The target is flagellar assembly factor FliW from Ignavibacteria, or possibly one domain of it: MSDIKEIKFNLIKVTTEQFAALDIPTEDQKIVFNSSFKFGLSFEEKRIGVFTNFSYLTDKMPFLLLESGCHFTIEEDYWDKISNKETKSALLPKGFVSHLLMLSVGTARGILHAKTENTPYNEFIIPLINVTEAVKADIELSDNREIK

The starting binder is an antibody Fv, its heavy chain (HC) and light chain (LC) each numbered sequentially: VH: EVQLQQSGPELVQPGASVKISCKTSGYPFDKLTIHWVKQSHGKSLEWIGGIATYFGEASYKQSFKDKATLTVDKSSSTAYMELNSLTSEDSAVYYCATSNLRYWGQGTLVTVSA VL: DILLTQSPAILSVSPGERVSFSCRASQSIKMHLHWFQQRINGSPRLLIEYIKRSASGIPSRFSGSGSGTDFTLTINSVESEDIADYYCQQSRRRPYTFGSGTKLEIK

Co-folded model of the target and the binder:
């Protein structure tokens, strides 16, 4: 069994923060897609939360919404490389952040499929996200007790 | 839990107007469409119209365009339907319902009598 | 406007029987067909959305099937609390329309 010991992290929890499916637009209405991403840190628990928010709107009225969270623990060796005990913060390399975001977008796409199966909303697919464009620099996170 | 609470029954004279309220709770009001449905005694349900709460933009079944006016008050999370020029044919129970007709108010009886 | 024709107007069955309600649309409404229950003096209650997806809290004895123009609501084993009127409703095109309803009676 192959182990990737150098970068050890585990997805330990998946959450649905919000889901709503509202009146579906008619075929002639213009649809707008919005996305946003948020990161959180629990320093004591060595946890990083990645929250992805996706929405579909017509005329600024939302009709399909999903916010989901992927919660990761970080193995001690890698945690020691990225953390600062004095400031209770972590500096996440952009490559690592991009990797976590890619996993989280994929998870959100699967959640949306499951939530909308056997409805007309199932046609709406979270598009491919260019994570290298979304994450251009290393990210410093400070402790956020909401992630516990 | 999404809940819709409607105003109480109305007994009114022909030619008058009535304004029915529908207060919502349990979901962000500005993300909903509120639909209104008429049910005359012993008859099926008839969609009157719906109002997109964000812009206050209403759409109506053609037969109700001159009868009903839909409005919202975002600050109180309340939708309203005003029925004008009432006749005995307007006597019915009126319901409000959320997007997808998923949650319904308890209904408001309107009785138009001489 | 899209006409929804429900049949029969009245179903009279014994407790425990399987019963089916028919709804036919005057034109294709794809999967935009929904079923409602209304008990006497009650508000309409969403049972099934988009042909076969059960609403929250609906007993598993209720199921839906069909496609396009022909739709069926089924109660696998009727219980006394199922005495009500049943309506189909389409959301494919505005104005939204309801069927005339089927009354379920228990012998």
């Amino acid at each position: 069994m192959s182990d990737i010991k150098e970068i050890k992290f585990n997805l330990i929890k998946v959450t649905t923060e919000q889901f709503a499916a509202l009146d579906i637009p008619t075929e002639d209405q213009k649809i707008v897609f919005n996305s946003s991403f948020k990161f959180g840190l629990s320093f004591e628990e060595k946890r990083i939360g990645v929250f992805t928010n996706f929405s579909y709107l017509t005329d600024k009225m939302p009709f399909l919404l999903l916010e989901s969270g992927c919660h990761f623990t970080i193995e001690e060796d890698y945690w020691d490389k990225i953390s600062n005990k004095e400031t209770k913060s972590a500096l996440l390399p952009k490559g690592f952040v991009s990797h976590l975001l890619m996993l989280s977008v994929g998870t959100a796409r699967g959640i949306l499929h499951a939530k909308t199966e056997n409805t007309p909303y199932n046609e709406f697919i979270i598009p491919l996200i260019n994570v290298t464009e979304a994450v251009k620099a290393d990210i410093e996170l400070s402790d956020n007790r909401e992630i516990k | 839990e999404v809940q819709l609470q409607q105003s109480g029954p109305e007994l009114v004279q022909p030619g008058a107007s009535v304004k029915i309220s529908c207060k919502t709770s349990g979901y962000p009001f500005d993300k909903l469409t509120i639909h209104w449905v008429k049910q005359s005694h012993g008859k099926s349900l008839e969609w009157i119209g719906g109002i997109a709460t964000y812009f206050g933009e209403a759409s109506y079944k053609q037969s109700f365009k001159d009868k009903a006016t839909l409005t919202v008050d975002k600050s109180s999370s309340t939708a309203y339907m005003e029925l004008n020029s009432l006749t005995s044919e307007d006597s019915a129970v009126y319901y409000c319902a959320t997007s997808n007709l998923r949650y319904w108010g308890q209904g408001t009886l309107v009785t138009v009598s001489a | 406007d899209i006409l929804l024709t429900q049949s029969p107007a009245i179903l009279s069955v014994s407790p425990g029987e399987r019963v089916s309600f028919s709804c036919r649309a005057s034109q294709s409404i794809k999967m935009h067909l929904h079923w409602f229950q209304q008990r006497i003096n009650g508000s309409p209650r969403l049972l099934i959305e988009y042909i076969k997806r059960s609403a929250s809290g609906i007993p598993s004895r209720f199921s839906g099937s069909g496609s396009g123009t022909d739709f069926t609501l089924t109660i696998n084993s009727v219980e006394s609390e199922d005495i009500a009127d049943y309506y189909c409703q389409q959301s494919r095109r505005r104005p939204y329309t309801f069927g005339s309803g089927t009354k379920l009676e228990i012998k």

Every structure and outcome here comes from computation, and none has been measured by experiment.

## Step 1: HC Asn100

How would binding shift if the binder took on tyrosine in place of HC Asn100? It would likely weaken a great deal.

The asparagine hydrogen bonds to the target's Ala21 backbone and Tyr121, rests against Leu22, and bonds to Asp23 through its own backbone. With tyrosine, no reliable bound arrangement emerges. A large ring probably cannot fit where the small amide does.

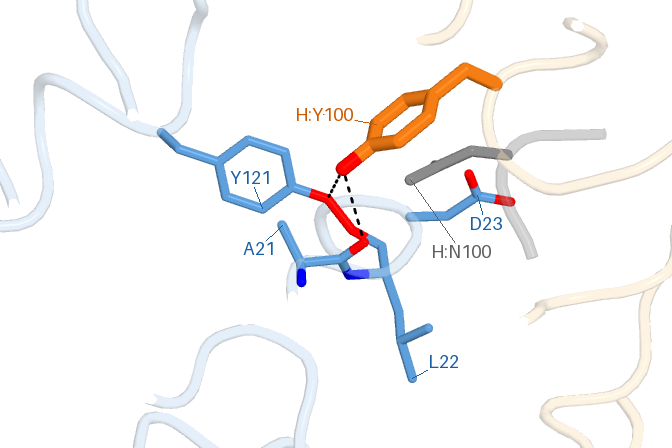
Tyrosine (orange) in place of HC Asn100 (gray), with target Ala21, Leu22, Asp23 and Tyr121 in blue. Dashes in these pictures mark polar contacts in a single prediction; the text counts only contacts that most of the models share.

## Step 2: LC Arg93

Does lysine in place of LC Arg93 improve affinity? No, predicted affinity is about steady.

Neither side chain keeps a lasting contact with the target here, and the positive charge is preserved. The starting design remains the current lead.

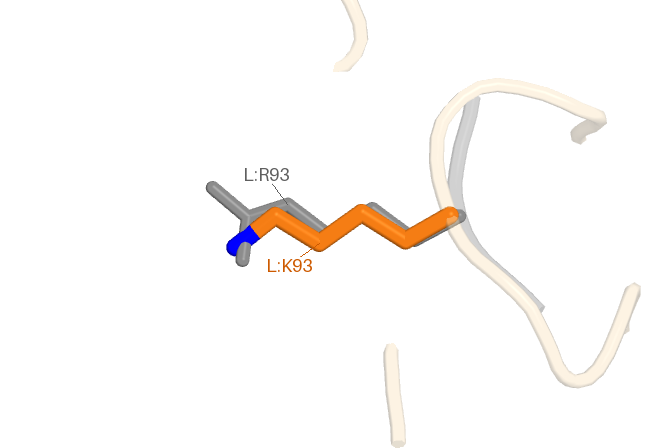
Lysine in place of LC Arg93, with no target residue near enough to show.

## Step 3: LC His32

Would you expect arginine in place of LC His32 to loosen or tighten the binder's hold? It is predicted to loosen it sharply.

Histidine lies against the target's Pro120, while the arginine variant cannot be placed on the target with confidence. A compact ring may suit the proline's nonpolar surface better than a long, charged chain.

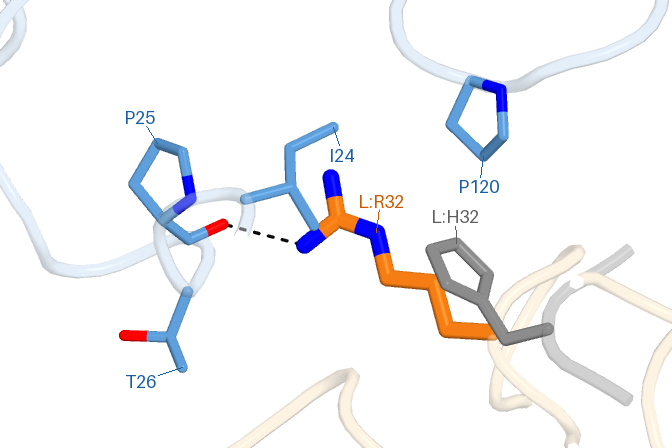
Arginine in place of LC His32, near target Ile24, Pro25, Thr26 and Pro120.

## Step 4: HC Phe55 and LC Lys30

What happens with glutamate in place of HC Phe55 and arginine in place of LC Lys30? Predicted binding stays roughly put.

Glutamate trades the ring's packing against target Asp59 and Lys60 for a salt bridge to Lys60. LC position 30 has no stable contact either way. Elsewhere, HC Tyr27 gains contact with target Leu22 as HC Ser99 and Asn100 lose it, and Asn100 drops its bond to target Ala21. The gains and losses may cancel, and neither change is kept.

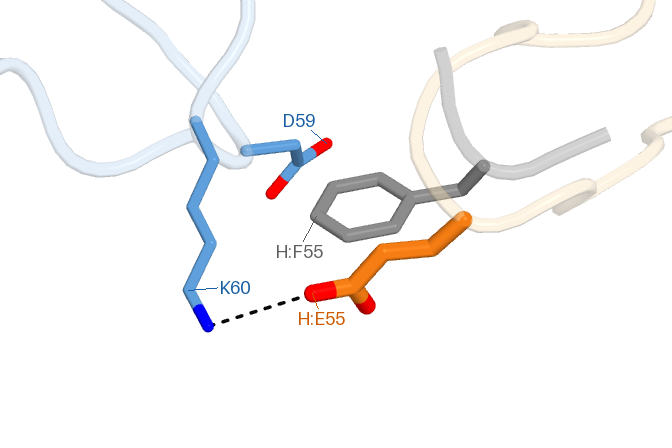
Glutamate in place of HC Phe55, beside target Asp59 and Lys60.

## Step 5: HC Tyr27

How would binding shift with serine in place of HC Tyr27? It would probably become much weaker.

The tyrosine only grazes the target's Ala20, Leu22 and Leu65, yet serine leaves no convincing complex. Such light contacts do not explain so large a loss. Perhaps the ring supports the shape of the first HC binding loop.

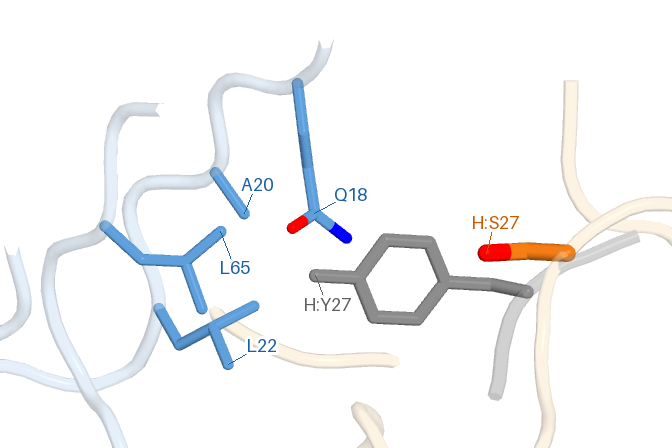
Serine in place of HC Tyr27, with target Gln18, Ala20, Leu22 and Leu65.

## Step 6: HC Lys31

Can you tell whether glutamine in place of HC Lys31 improves affinity? Yes, predicted affinity improves, and this variant becomes the current lead.

Both side chains sit against the target's Pro62, so the contacts offer no clear reason. One possibility is that a neutral amide is easier than a charge to accommodate beside a nonpolar ring.

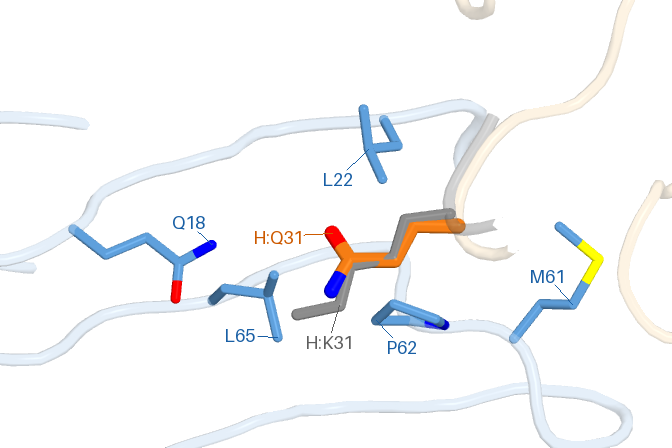
Glutamine in place of HC Lys31, with target Gln18, Leu22, Met61, Pro62 and Leu65.

## Step 7: HC Leu32 and Ser99

Would phenylalanine in place of HC Leu32, plus leucine in place of HC Ser99, tighten or loosen the hold? The modelled hold loosens greatly.

In the current lead, Leu32 brushes target Leu22 and Met61, and Ser99 nestles against that same Leu22. The variant finds no dependable binding position. Both replacements add bulk, which suggests crowding, though either could be responsible.

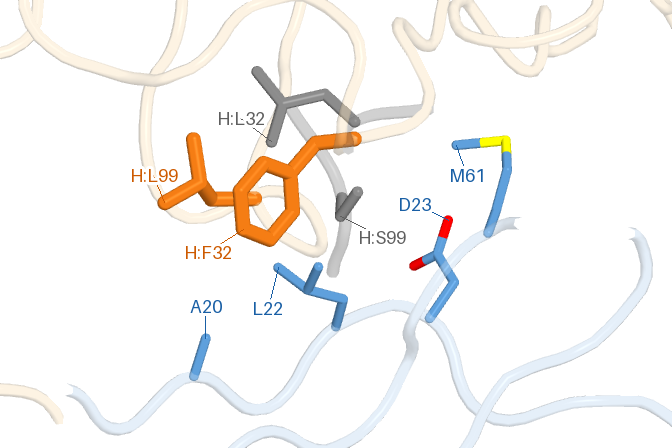
Phenylalanine in place of HC Leu32 and leucine in place of HC Ser99, laid onto the earlier design's pose near target Ala20, Leu22, Asp23 and Met61.

## Step 8: HC Tyr27

Suppose the binder gets asparagine in place of HC Tyr27: what happens to binding? It is predicted to fall steeply.

As with serine, replacing the ring that skims target Ala20, Leu22 and Leu65 leaves the complex uncertain. A small polar side chain apparently cannot supply what tyrosine does.

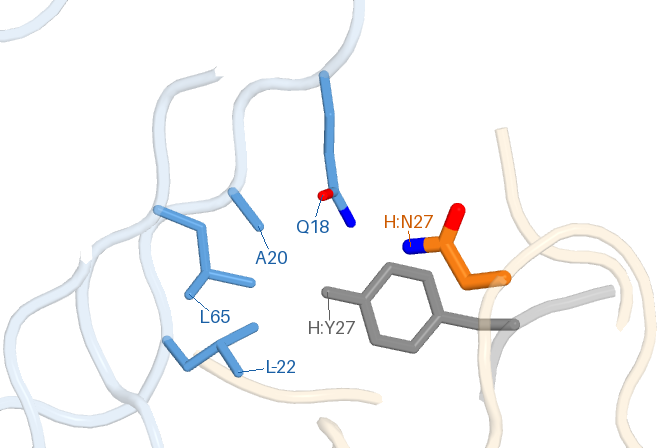
Asparagine in place of HC Tyr27, with target Gln18, Ala20, Leu22 and Leu65.

## Step 9: LC Tyr50 and Arg92

How would binding respond to aspartate in place of LC Tyr50 and leucine in place of LC Arg92? It would likely weaken severely.

Tyr50 covers the target's Thr119, Pro120 and Tyr121, and in the current lead Arg92 forms a salt bridge with target Glu27. With both the broad ring and the positive charge gone, no trustworthy bound structure appears. Their shares of the loss cannot be separated.

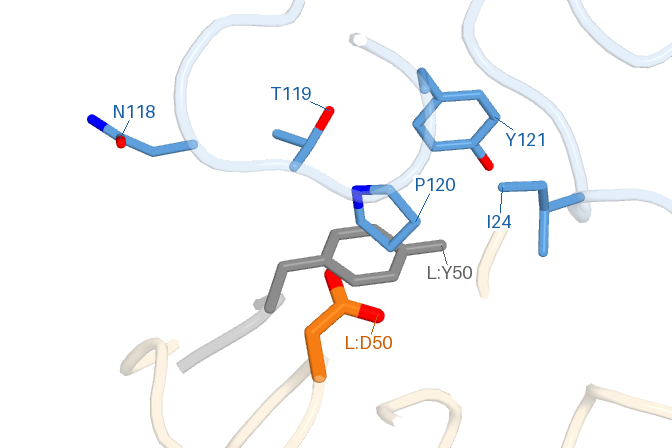
Aspartate in place of LC Tyr50, with target Ile24 and Asn118 through Tyr121.

## Step 10: LC Lys52

Does histidine in place of LC Lys52 raise affinity? No, computed affinity is about the same, and the change is set aside.

Lysine touches the target's Asn118, whereas histidine has no consistent partner. That contact seems to contribute little.

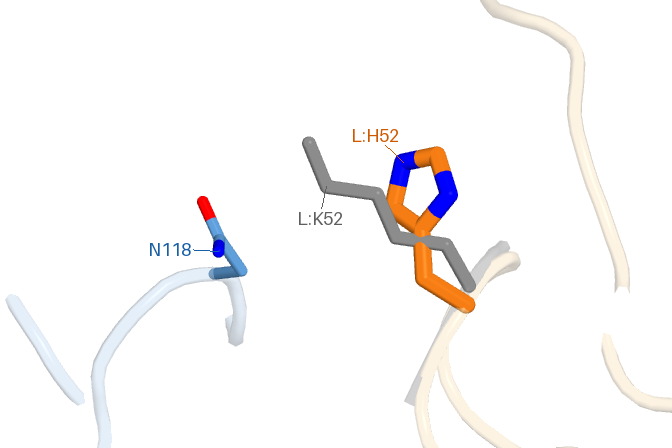
Histidine in place of LC Lys52, near target Asn118.

## Step 11: LC His32

Would you expect a tighter or looser hold with glutamate in place of LC His32? The prediction is a looser one.

Glutamate gives up the packing against target Pro120 and only just reaches Ile24. The loss is milder than with arginine, but both charges fare worse than histidine, which points to the ring's fit as the useful feature.

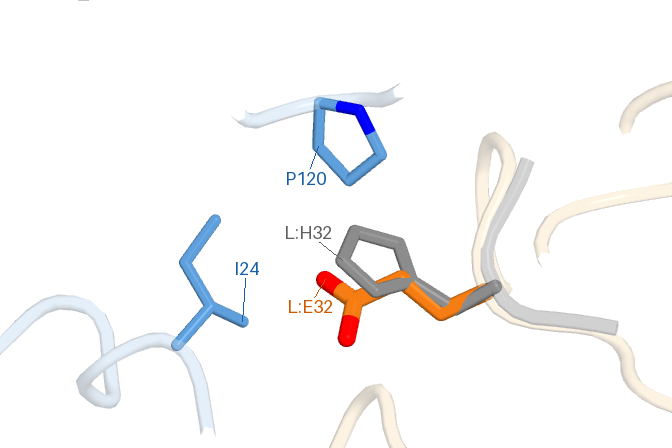
Glutamate in place of LC His32, near target Ile24 and Pro120.

## Step 12: HC Tyr54 and LC Ala55

What happens with arginine in place of HC Tyr54 and leucine in place of LC Ala55? Predicted binding increases, and both changes join HC Gln31 in the current lead.

Tyrosine leans on target Lys60 and Met61. Arginine keeps the Met61 contact and hydrogen bonds to the Lys60 backbone, a natural role for a long side chain tipped with donors. Elsewhere, HC Glu57 no longer sits close to the like-charged target Asp59, while HC Arg102 loses a bond to target Ala21. LC position 55 has no regular contact before or after, so arginine is the likelier cause, but neither change is tested alone.

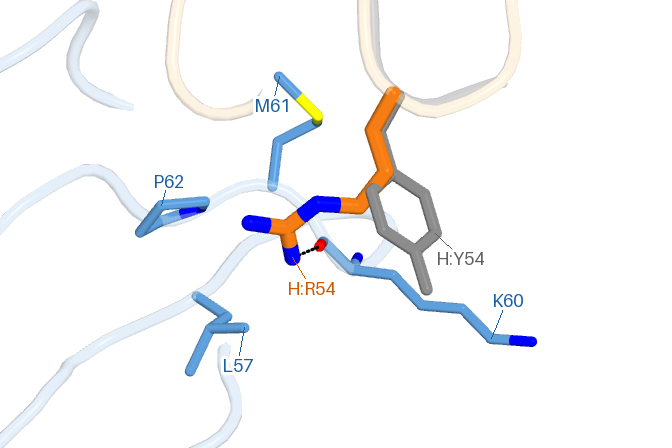
Arginine in place of HC Tyr54, with target Leu57, Lys60, Met61 and Pro62.

## Step 13: LC Tyr50 and Arg93

How would binding shift with phenylalanine in place of LC Tyr50 and lysine in place of LC Arg93? It would probably hardly move, so the current lead stands.

Phenylalanine preserves the packing on target Thr119, Pro120 and Tyr121 but loses a hydrogen bond to Tyr121. Lysine gives up the salt bridge that Arg93 now makes with target Glu27, and LC Arg53 loses a bond to the target's Glu117 backbone. These polar contacts look dispensable here.

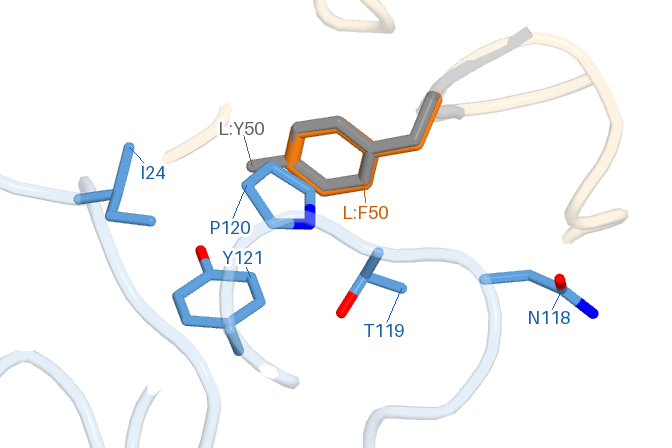
Phenylalanine in place of LC Tyr50, with target Ile24 and Asn118 through Tyr121.

## Step 14: HC Phe55 and LC Tyr50

Does serine in place of HC Phe55, together with phenylalanine in place of LC Tyr50, improve affinity? Yes, predicted affinity improves, and both changes enter the current lead.

Serine lets go of target Lys60. LC Phe50 again lacks the hydrogen bond, but now reaches target Ile24 as well as Thr119, Pro120 and Tyr121, a largely nonpolar patch that suits a plain ring.

Other contacts shift too. HC Tyr27 meets target Leu22, HC Arg54 meets target Pro62, and the HC Ser99 backbone bonds to target Asp23. HC Ser99 and Asn100 stop packing against Leu22, and Asn100 loses its bond to target Ala21. The benefit may come from this overall resettling, and neither change can take sole credit.

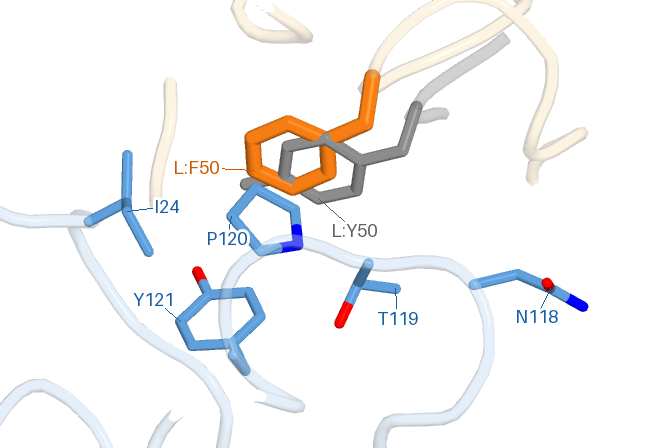
Phenylalanine in place of LC Tyr50, beside target Ile24 and Asn118 through Tyr121.

## Step 15: HC Tyr27 and Ser99

Would glutamate in place of HC Tyr27 and histidine in place of HC Ser99 loosen or tighten the hold? It is expected to loosen dramatically.

Glutamate loses the contact with target Leu22, although histidine picks one up and retains the backbone bond to target Asp23. HC Thr33 also settles against Asp23, but LC Phe50 leaves target Ile24 and LC Arg92 loses a backbone bond to target Glu27. Losing the tyrosine may be enough to explain the drop, though bulk at position 99 could contribute.

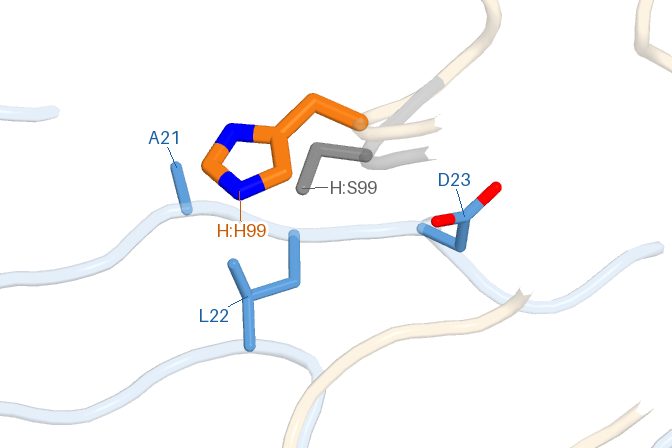
Histidine in place of HC Ser99, with target Ala21, Leu22 and Asp23.

## Step 16: HC Tyr27 and Thr33

What happens with lysine in place of HC Tyr27 and leucine in place of HC Thr33? Predicted binding decreases by a wide margin.

Lysine scarcely reaches target Leu22, where tyrosine packs. Threonine only skims target Asp23 and Met61, while leucine presses on Asp23, and HC Arg102 gains a hydrogen bond to target Tyr121. The missing ring, a greasy side chain against a charged one, or both may outweigh that gain.

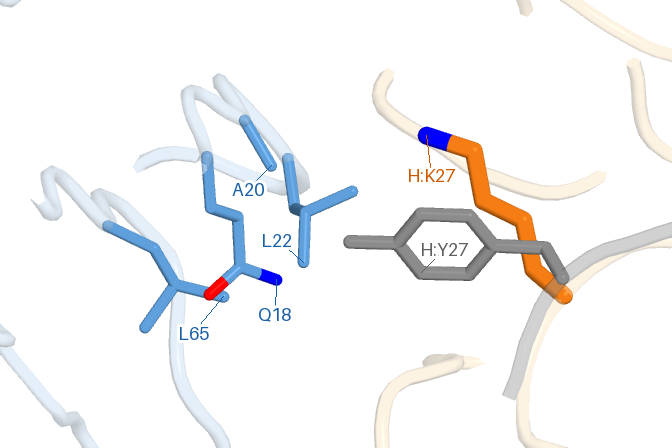
Lysine in place of HC Tyr27, with target Gln18, Ala20, Leu22 and Leu65.

## What FliW wants from a binder

The best design overall comes from step 14: VH: EVQLQQSGPELVQPGASVKISCKTSGYPFDQLTIHWVKQSHGKSLEWIGGIATRSGEASYKQSFKDKATLTVDKSSSTAYMELNSLTSEDSAVYYCATSNLRYWGQGTLVTVSA VL: DILLTQSPAILSVSPGERVSFSCRASQSIKMHLHWFQQRINGSPRLLIEFIKRSLSGIPSRFSGSGSGTDFTLTINSVESEDIADYYCQQSRRRPYTFGSGTKLEIK

It carries HC Gln31, Arg54 and Ser55 with LC Phe50 and Leu55. It is predicted to bind far better than the start, with moderate confidence in the modelled interface.

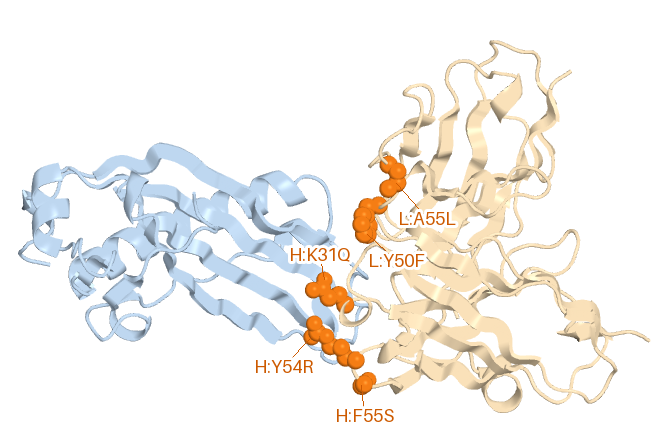
The whole final complex, with the target pale blue, the binder pale orange and the side chains that differ from the start as orange spheres.

Along the target's Ala21 to Ile24 stretch, the predictions favor hydrogen bonding, supplied by HC His35, Asn100, Arg102 and the Ser99 backbone. They prefer compact polar residues at HC 99 and 100, and tyrosine at HC 27, since every variant lacking it fares far worse.

Around target Pro120 they favor rings, namely LC His32 and an aromatic at LC 50, with LC Met31 alongside. Near target Lys60 to Pro62 they favor glutamine at HC 31 and, on the evidence of paired changes, arginine at HC 54 and serine at HC 55. LC Arg92 and Arg93 complement target Glu27, though the Arg93 salt bridge appears optional.

The predictions argue against replacing HC Tyr27 or putting either charge at LC 32 and, less certainly, against giving up the ring at LC 50. They also disfavor extra bulk near target Leu22 and Asp23, most clearly at HC 100 and possibly at HC 32, 33 and 99.